# Reading a nanobody interface with ClpS, mutant by mutant

The target is the ATP-dependent Clp protease adapter protein ClpS, from Cyanobacteriota.

Target sequence: MSVETLEKRSTNRKLAPRYRVLLHNDDYNSMEYVVQVLMQTVPSITQPQAVSIMMEAHTNGMALVITCAQEHAEFYCETLKNHGLTSTIEPEE

Starting nanobody, numbered sequentially rather than by an antibody scheme: QVQLVESGGGLVQAGGSLRLSCAASGRTSGTRAIGWFRRAPGKEREFVATIVLTFDYPFYTDSVKGRFTISRDHAKNTVSLQMNSLRPEDTAVYYCAAILDLIGPESPEEYDYWGQGTRVTVSA

The predicted pose of the binder on its target:
């Protein structure tokens, strides 16, 4: 049994720092496109959730997309940016 | 070429209710949202509520949340605004408007088609 395996059984999720993926306001893309890209990028997001995220960013300048492990947060953020949206990540803590 | 006709306005006492309707006709297939704006005497037109037809999703200005409900009837091509718990501050001419591109649906400048308006008067 590897050291990696023992660590997974004894110290699970508290070892992995979490990051927030943020969507920022966008005056260039249609609301329909923003919703489409969110759902395409983060498969766990439903259409009602994507609409709420888009509206929050529109109304308040910024919205939380998802909180997840750093590797996934970096991937989501980069993918959103590659589709022309404005996104950043930040540590949860 | 979208025509919008409002109905349901009138005089009501504070605390009362009214239901406004907006009938859309003409070439409506390109319409992405239908919303309600209002203009009180001496003031600029302000956003009240819109329903995004693409997502069947309503949203509201803060002052009407919990009191007003926007809905659509797919079969009749109408959008309704149920206004409950009316206040004198809600007194205005209410306009229905349609937008073809969902970039700024709370901004009246982005709306392409407008109704003639229906007057709502809420007495103290």
């Amino acid at each position: 049994m590897s050291v990696e395996t023992l660590e997974k059984r004894s110290t699970n999720r508290k070892l992995a720092p979490r990051y927030r993926v943020l969507l920022h306001n966008d005056d260039y893309n249609s609301m329909e496109y923003v919703v489409q890209v969110l759902m395409q990028t983060v498969p766990s997001i439903t259409q009602p959730q994507a609409v709420s995220i888009m509206m929050e960013a529109h109304t308040n300048g910024m919205a939380l997309v998802i909180t997840c492990a750093q590797e996934h947060a970096e991937f989501y953020c980069e993918t959103l940016k590659n589709h022309g949206l404005t996104s950043t990540i930040e540590p949860e803590e | 070429q979208v025509q919008l006709v409002e109905s349901g306005g009138g005089l009501v006492q504070a605390g009362g209710s009214l239901r406004l309707s907006c009938a859309a006709s003409g070439r409506t297939s390109g319409t992405r949202a239908i919303g309600w704006f209002r203009r009180a005497p001496g003031k600029e037109r302000e956003f009240v509520a819109t329903i995004v037809l693409t997502f069947d999703y309503p949203f509201y200005t803060d002052s009407v949340k919990g009191r007003f409900t926007i809905s659509r009837d797919h079969a009749k091509n109408t959008v309704s605004l149920q206004m409950n718990s009316l206040r004198p501050e809600d007194t205005a001419v209410y306009y229905c408007a349609a937008i073809l591109d969902l970039i700024g649906p709370e901004s009246p400048e982005e709306y392409d088609y407008w109704g003639q308006g229906t007057r709502v008067t809420v007495s103290a």

Every structure and binding outcome here comes from computation, not from measurement.

## 1. T54->N

Problem: The binder's T54, in CDR2, rests against target E32 and hydrogen bonds to it. Is binding diminished in the T54->N mutant?

Solution: Yes, predicted binding drops, so the starting design remains the parent sequence. The mutant cannot be placed reliably on the target, but asparagine may fit this spot less well than compact, branched threonine.

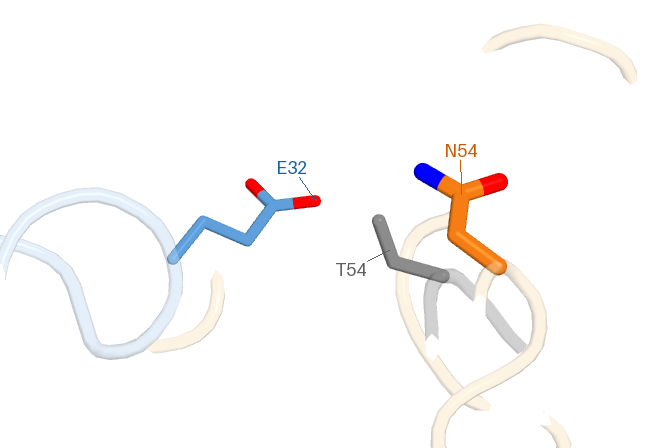
T54->N overlaid on the parent pose, with the old side chain gray, the new one orange and target E32 blue. The close-ups each come from a single predicted structure, whose polar contacts are dashed; the description keeps to bonds found in a majority of the models.

## 2. R32->S, D101->H, L102->Y, I103->L

Problem: Binder R32 forms a salt bridge with target E32. Binder L102 contacts target M31 and E32, with a backbone hydrogen bond to M31. Binder D101 and I103 only graze the target. Before these mutations go on an order sheet, do they hurt binding?

Solution: Yes, binding is predicted to suffer, and the parent sequence stays. No dependable pose emerges. Serine cannot form the salt bridge, which may matter, but any of the four mutations could contribute.

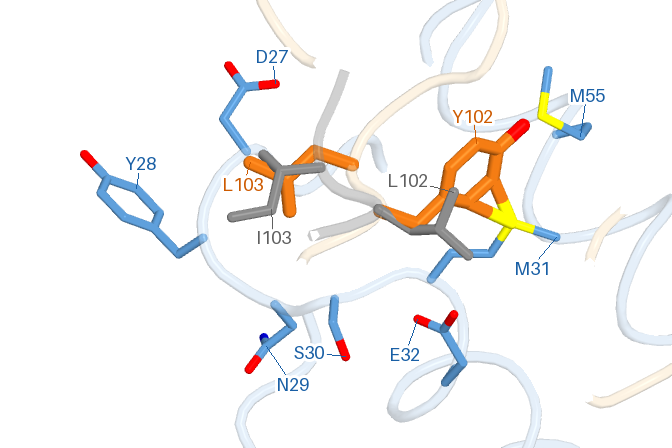
L102->Y and I103->L beside target residues D27 through E32 and M55.

## 3. V52->M

Problem: Binder V52, in CDR2, makes no consistent contact with the target. What's the likely effect of V52->M?

Solution: A large predicted gain in binding, and this mutant becomes the parent sequence. The new M52 reaches target M55, as binder Y57 now does too. Binder F59 adds target T59, while binder F55 trades target Q47 for M31. The longer, flexible methionine probably fills a hydrophobic gap that valine leaves open.

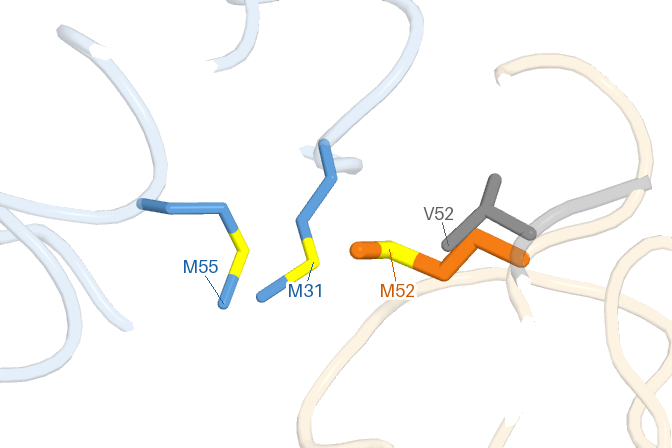
V52->M with target M31 and M55.

## 4. Y57->V

Problem: Binder Y57, also in CDR2, lies against target V51 and M55. What would you expect Y57->V to do to binding, if anything?

Solution: Weaken it greatly, according to the prediction, so Y57 stays. The mutant's placement is uncertain. Valine is hydrophobic, but probably too short to cover the surface that an aromatic ring spans.

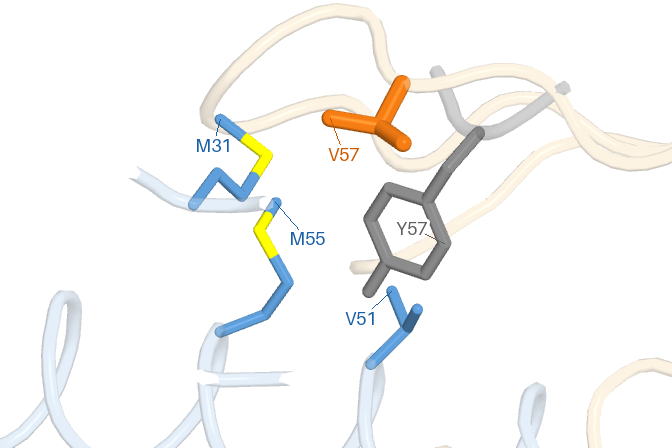
Y57->V with target M31, V51 and M55.

## 5. R32->K, F55->I, D101->S, P105->A

Problem: Binder R32 pairs with target E32, and binder F55 covers target M31, E32, V35, V51 and M54. In CDR3, D101 brushes target S30 and P105 sits against target M31. After these mutations, how well does the nanobody bind?

Solution: Far less well, the prediction says, and the parent sequence is unchanged. Losing the broad F55 ring is a plausible cause, though there is no trustworthy pose and the mutations are not separated.

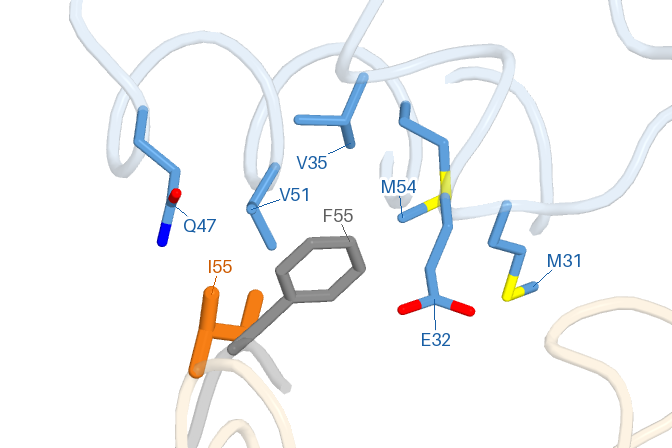
F55->I overlaid on the parent pose, among target M31, E32, V35, Q47, V51 and M54.

## 6. T54->Y

Problem: Binder T54 still touches target E32 and hydrogen bonds to it. Is binding diminished in the T54->Y mutant?

Solution: Yes, computed binding falls sharply, and threonine is kept. No convincing pose is found. Tyrosine and asparagine are both larger than threonine and both fare worse, which suggests that room here is limited.

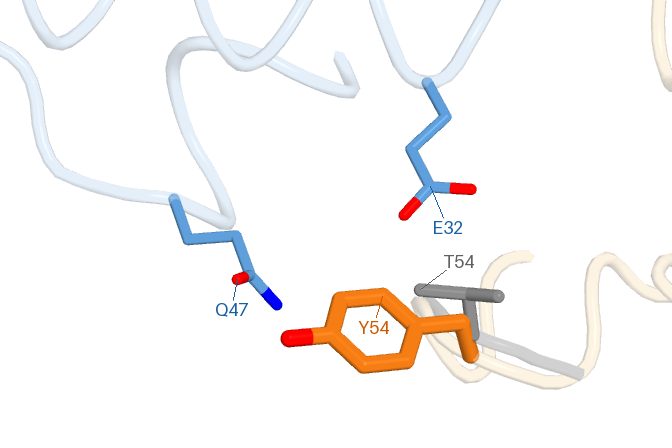
T54->Y with target E32 and Q47.

## 7. F55->W

Problem: Binder F55, in CDR2, nestles among target M31, E32, V35, V51 and M54. Before F55->W goes on an order sheet, does it hurt binding?

Solution: No, it is actually predicted to help, and W55 joins the parent sequence. Tryptophan keeps those contacts and adds target Q47, although binder T54 no longer presses against target E32. The larger ring probably covers this mostly hydrophobic, helical patch more completely.

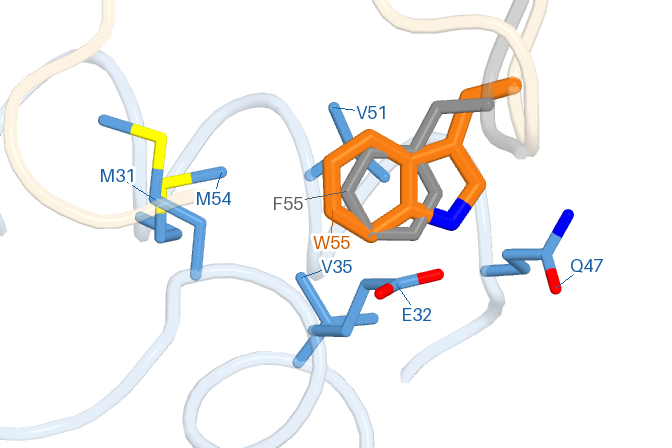
F55->W among target M31, E32, V35, Q47, V51 and M54.

## 8. R32->K, D101->E, L102->Y, I103->R

Problem: Binder R32, in CDR1, makes the salt bridge to target E32. In CDR3, D101 skims target S30, I103 rests on it, and L102 contacts target M31 and E32 while hydrogen bonding to the M31 backbone. What's the likely effect of changing all four?

Solution: A predicted gain in binding, so all four are carried forward. Binder K32 preserves the salt bridge, and Y102 meets target M31 and E32 without the backbone bond. Binder E101 has no lasting contact, and R103 only grazes target H58.

Elsewhere, binder Y57 shifts from target M55 to P48 and S52, binder P105 picks up target M55, and binder T54 loses its hydrogen bond. Better overall packing may outweigh the lost bonds, but no single mutation can take the credit.

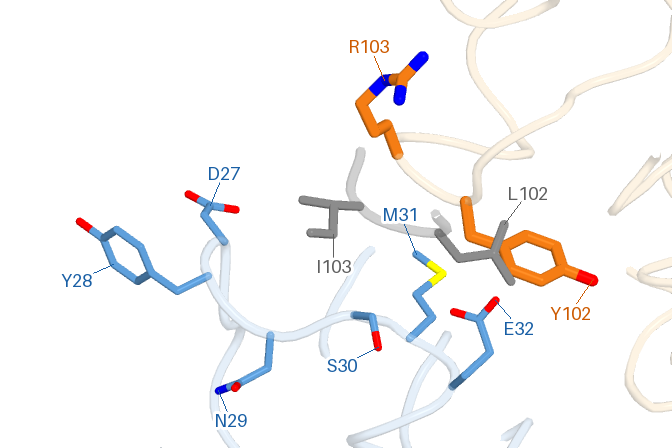
L102->Y and I103->R beside target residues D27 through E32.

## 9. M52->W

Problem: Binder M52 leans on target M55. What would you expect M52->W to do to the strength of binding?

Solution: It is expected to weaken it severely, so methionine stays. Tryptophan touches both target M31 and M55, but the binder loses its K32 salt bridge, its Y57 contact with target P48 and its P105 contact with target M31. The rigid ring probably overfills the space and pushes other residues out of position.

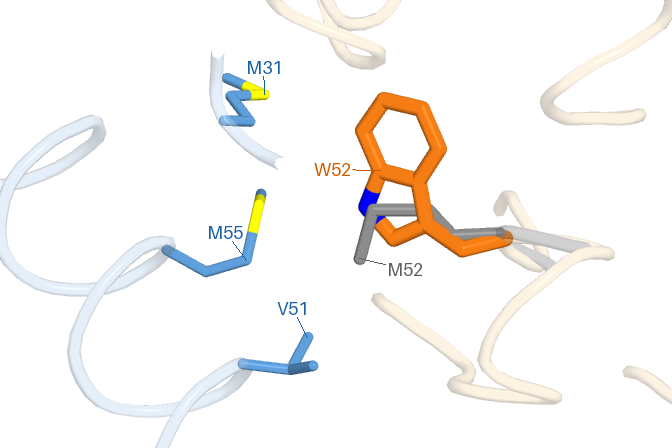
M52->W with target M31, V51 and M55.

## 10. Y57->N

Problem: Binder Y57 now spans target P48, V51 and S52. After Y57->N, how well does the nanobody bind?

Solution: Predicted binding is much weaker, and the parent sequence holds. Asparagine retains only the contact with target V51. As with valine, a short side chain seems unable to replace the ring's flat face.

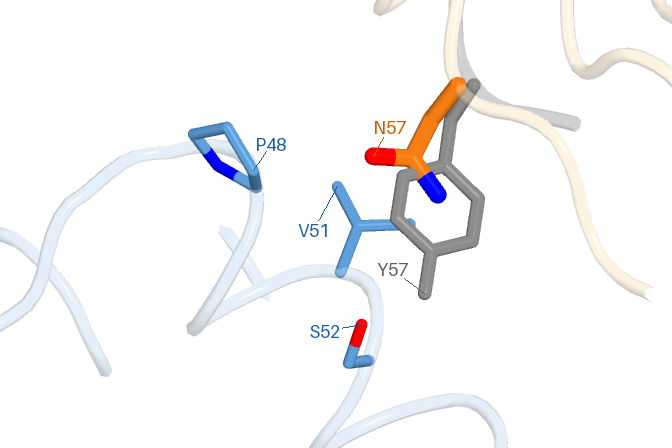
Y57->N with target P48, V51 and S52.

## 11. Y57->F

Problem: Binder Y57, lying across target P48, V51 and S52, carries a hydroxyl that phenylalanine lacks. Is binding diminished in the Y57->F mutant?

Solution: No, modelled binding is about the same, and the parent sequence keeps tyrosine. Phenylalanine makes the same contacts, suggesting that the ring does the work and the hydroxyl adds little.

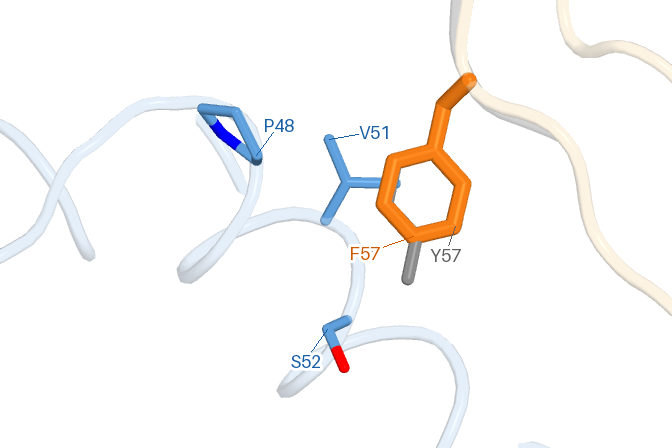
Y57->F with target P48, V51 and S52.

## 12. R103->N

Problem: Binder R103, in CDR3, makes only glancing contact with target H58. Before R103->N goes on an order sheet, does it hurt binding?

Solution: No, it is predicted to be essentially neutral, and R103 remains. Asparagine touches target H58 just as lightly, so neither length nor positive charge appears important at this peripheral position.

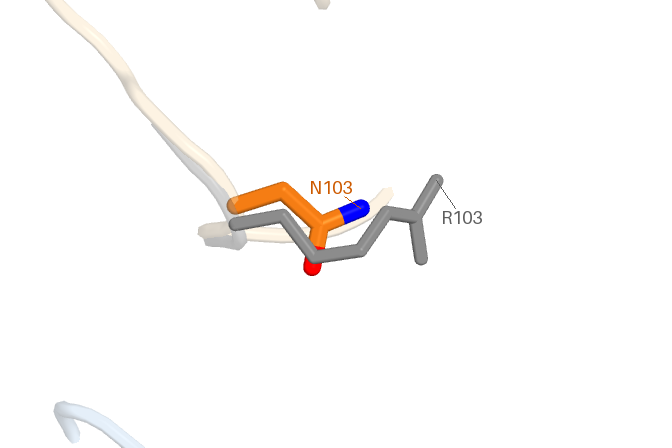
R103->N, with no target residue near enough to be drawn.

## 13. G30->S, M52->L, G104->K, E109->R

Problem: Binder M52 contacts target M55, binder G104 brushes target H58, and binder G30 and E109 have no stable target contacts. What's the likely effect of these mutations together?

Solution: A large predicted loss, and none is kept. Leucine still meets target M55, and the other new residues engage the target little or not at all. Binder Y57 swaps target P48 for M55, which binder P105 no longer reaches. These modest shifts do not clearly explain the drop. Replacing two glycines might strain the loops.

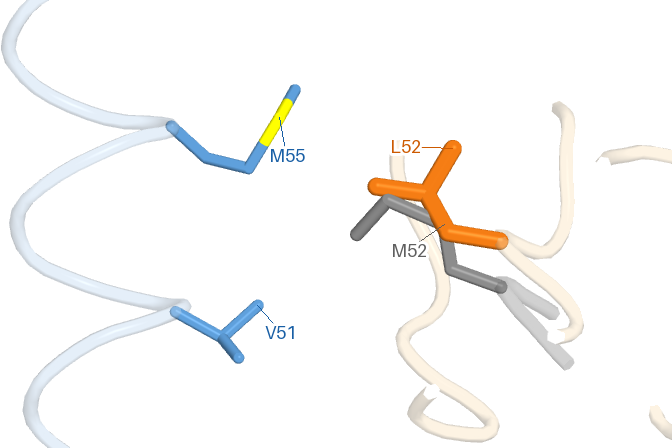
M52->L with target V51 and M55.

## 14. W55->I, Y57->L, F59->L, P105->L

Problem: Binder W55 and Y57 cover the target surface around V35, P48 and V51. Binder F59 contacts target M55 and T59, and binder P105 contacts target M31 and M55. What would you expect these mutations to do to binding?

Solution: Weaken it drastically, by the computed result, so the parent sequence stands. The mutant has no well-defined pose. All the replacements are hydrophobic, which suggests that shape matters as well as greasiness, though the individual effects are unknown.

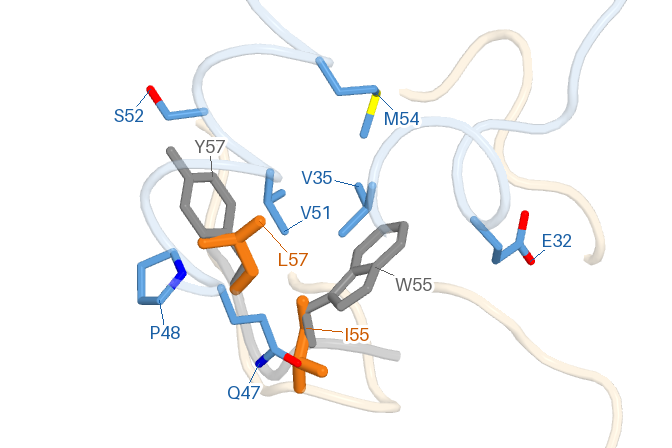
W55->I and Y57->L overlaid on the parent pose, near target V35, Q47, P48, V51, S52 and M54.

## 15. M52->L, T54->S, Y102->L, E106->R

Problem: Binder M52 touches target M55, T54 grazes target E32, and Y102 lies against target M31 and E32. Binder E106 rests on target H58 and hydrogen bonds to it. After these mutations, how well does the nanobody bind?

Solution: It is predicted to bind far less well, and the mutant is dropped. Binder L52 and S54 keep their predecessors' contacts. Binder L102 regains the backbone bond to target M31 but leaves E32, and binder R103 bonds to the backbone of target Y28.

However, binder R106 loses the bond to target H58, Y57 slips from target P48 and S52 toward M55, and F59 leaves target T59. These losses may outweigh the new bonds. M52->L also appears in mutant 13, but is never tested alone.

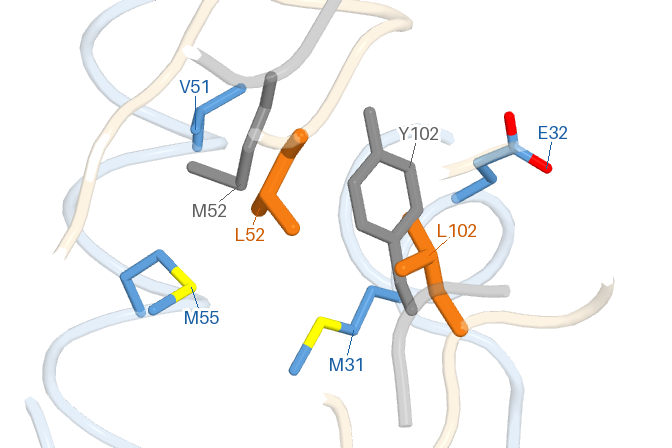
Y102->L and M52->L with target M31, E32, V51 and M55.

## 16. K32->R, W55->K, Y57->M, R103->K

Problem: Binder K32 pairs with target E32, and binder R103 skims target H58. Binder W55 covers the patch around target M31, V35 and M54, while Y57 covers target P48, V51 and S52. Is binding diminished in this mutant?

Solution: Yes, predicted binding is greatly diminished, and the parent sequence is retained. No reliable pose results. Removing both rings, and putting charged lysine at a largely hydrophobic patch, is the likeliest explanation.

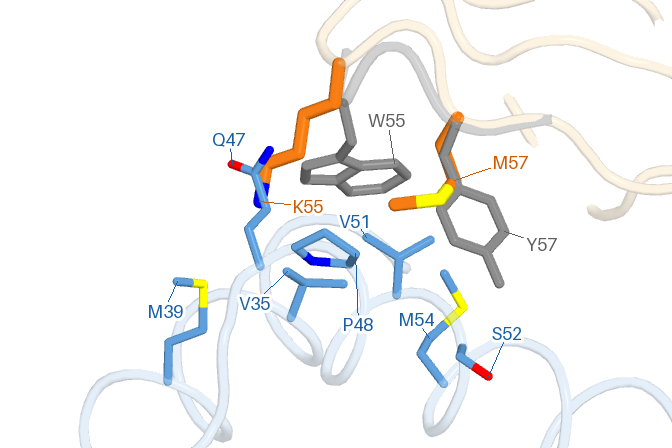
W55->K and Y57->M overlaid on the parent pose, near target V35, M39, Q47, P48, V51, S52 and M54.

## What ClpS wants from a binder

The best design is mutant 8, with a confidently modelled interface and far better predicted binding than the start. It carries R32->K, V52->M, F55->W, D101->E, L102->Y and I103->R.

Final sequence: QVQLVESGGGLVQAGGSLRLSCAASGRTSGTKAIGWFRRAPGKEREFVATIMLTWDYPFYTDSVKGRFTISRDHAKNTVSLQMNSLRPEDTAVYYCAAILEYRGPESPEEYDYWGQGTRVTVSA

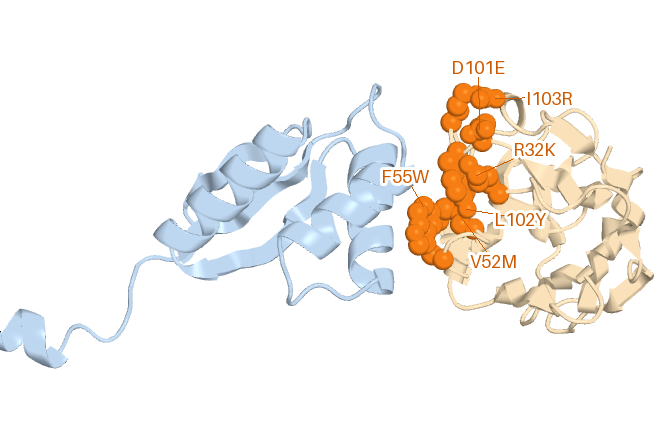
The final complex, with the target pale blue, the binder pale orange and side chains that differ from the start as orange spheres.

The predictions favor an aromatic CDR2 laid across the target's helices. Binder position 55 does best with tryptophan, and position 57 needs a ring, either tyrosine or phenylalanine. At binder position 52, methionine reaches target M55, whereas valine seems too short and tryptophan too bulky.

Around this core, the favored design sets F59, Y102 and P105 against the target's M31 and M55 surface. It also offers a positive side chain at position 32 to target E32, and a hydrogen bond from E106 to target H58. These preferences are less certain, because those positions change only in groups. Binder position 103 accepts arginine or asparagine about equally.

The predictions argue against shrinking the CDR2 rings, enlarging binder T54, or adding bulk that wins a local contact at the expense of the surrounding interface.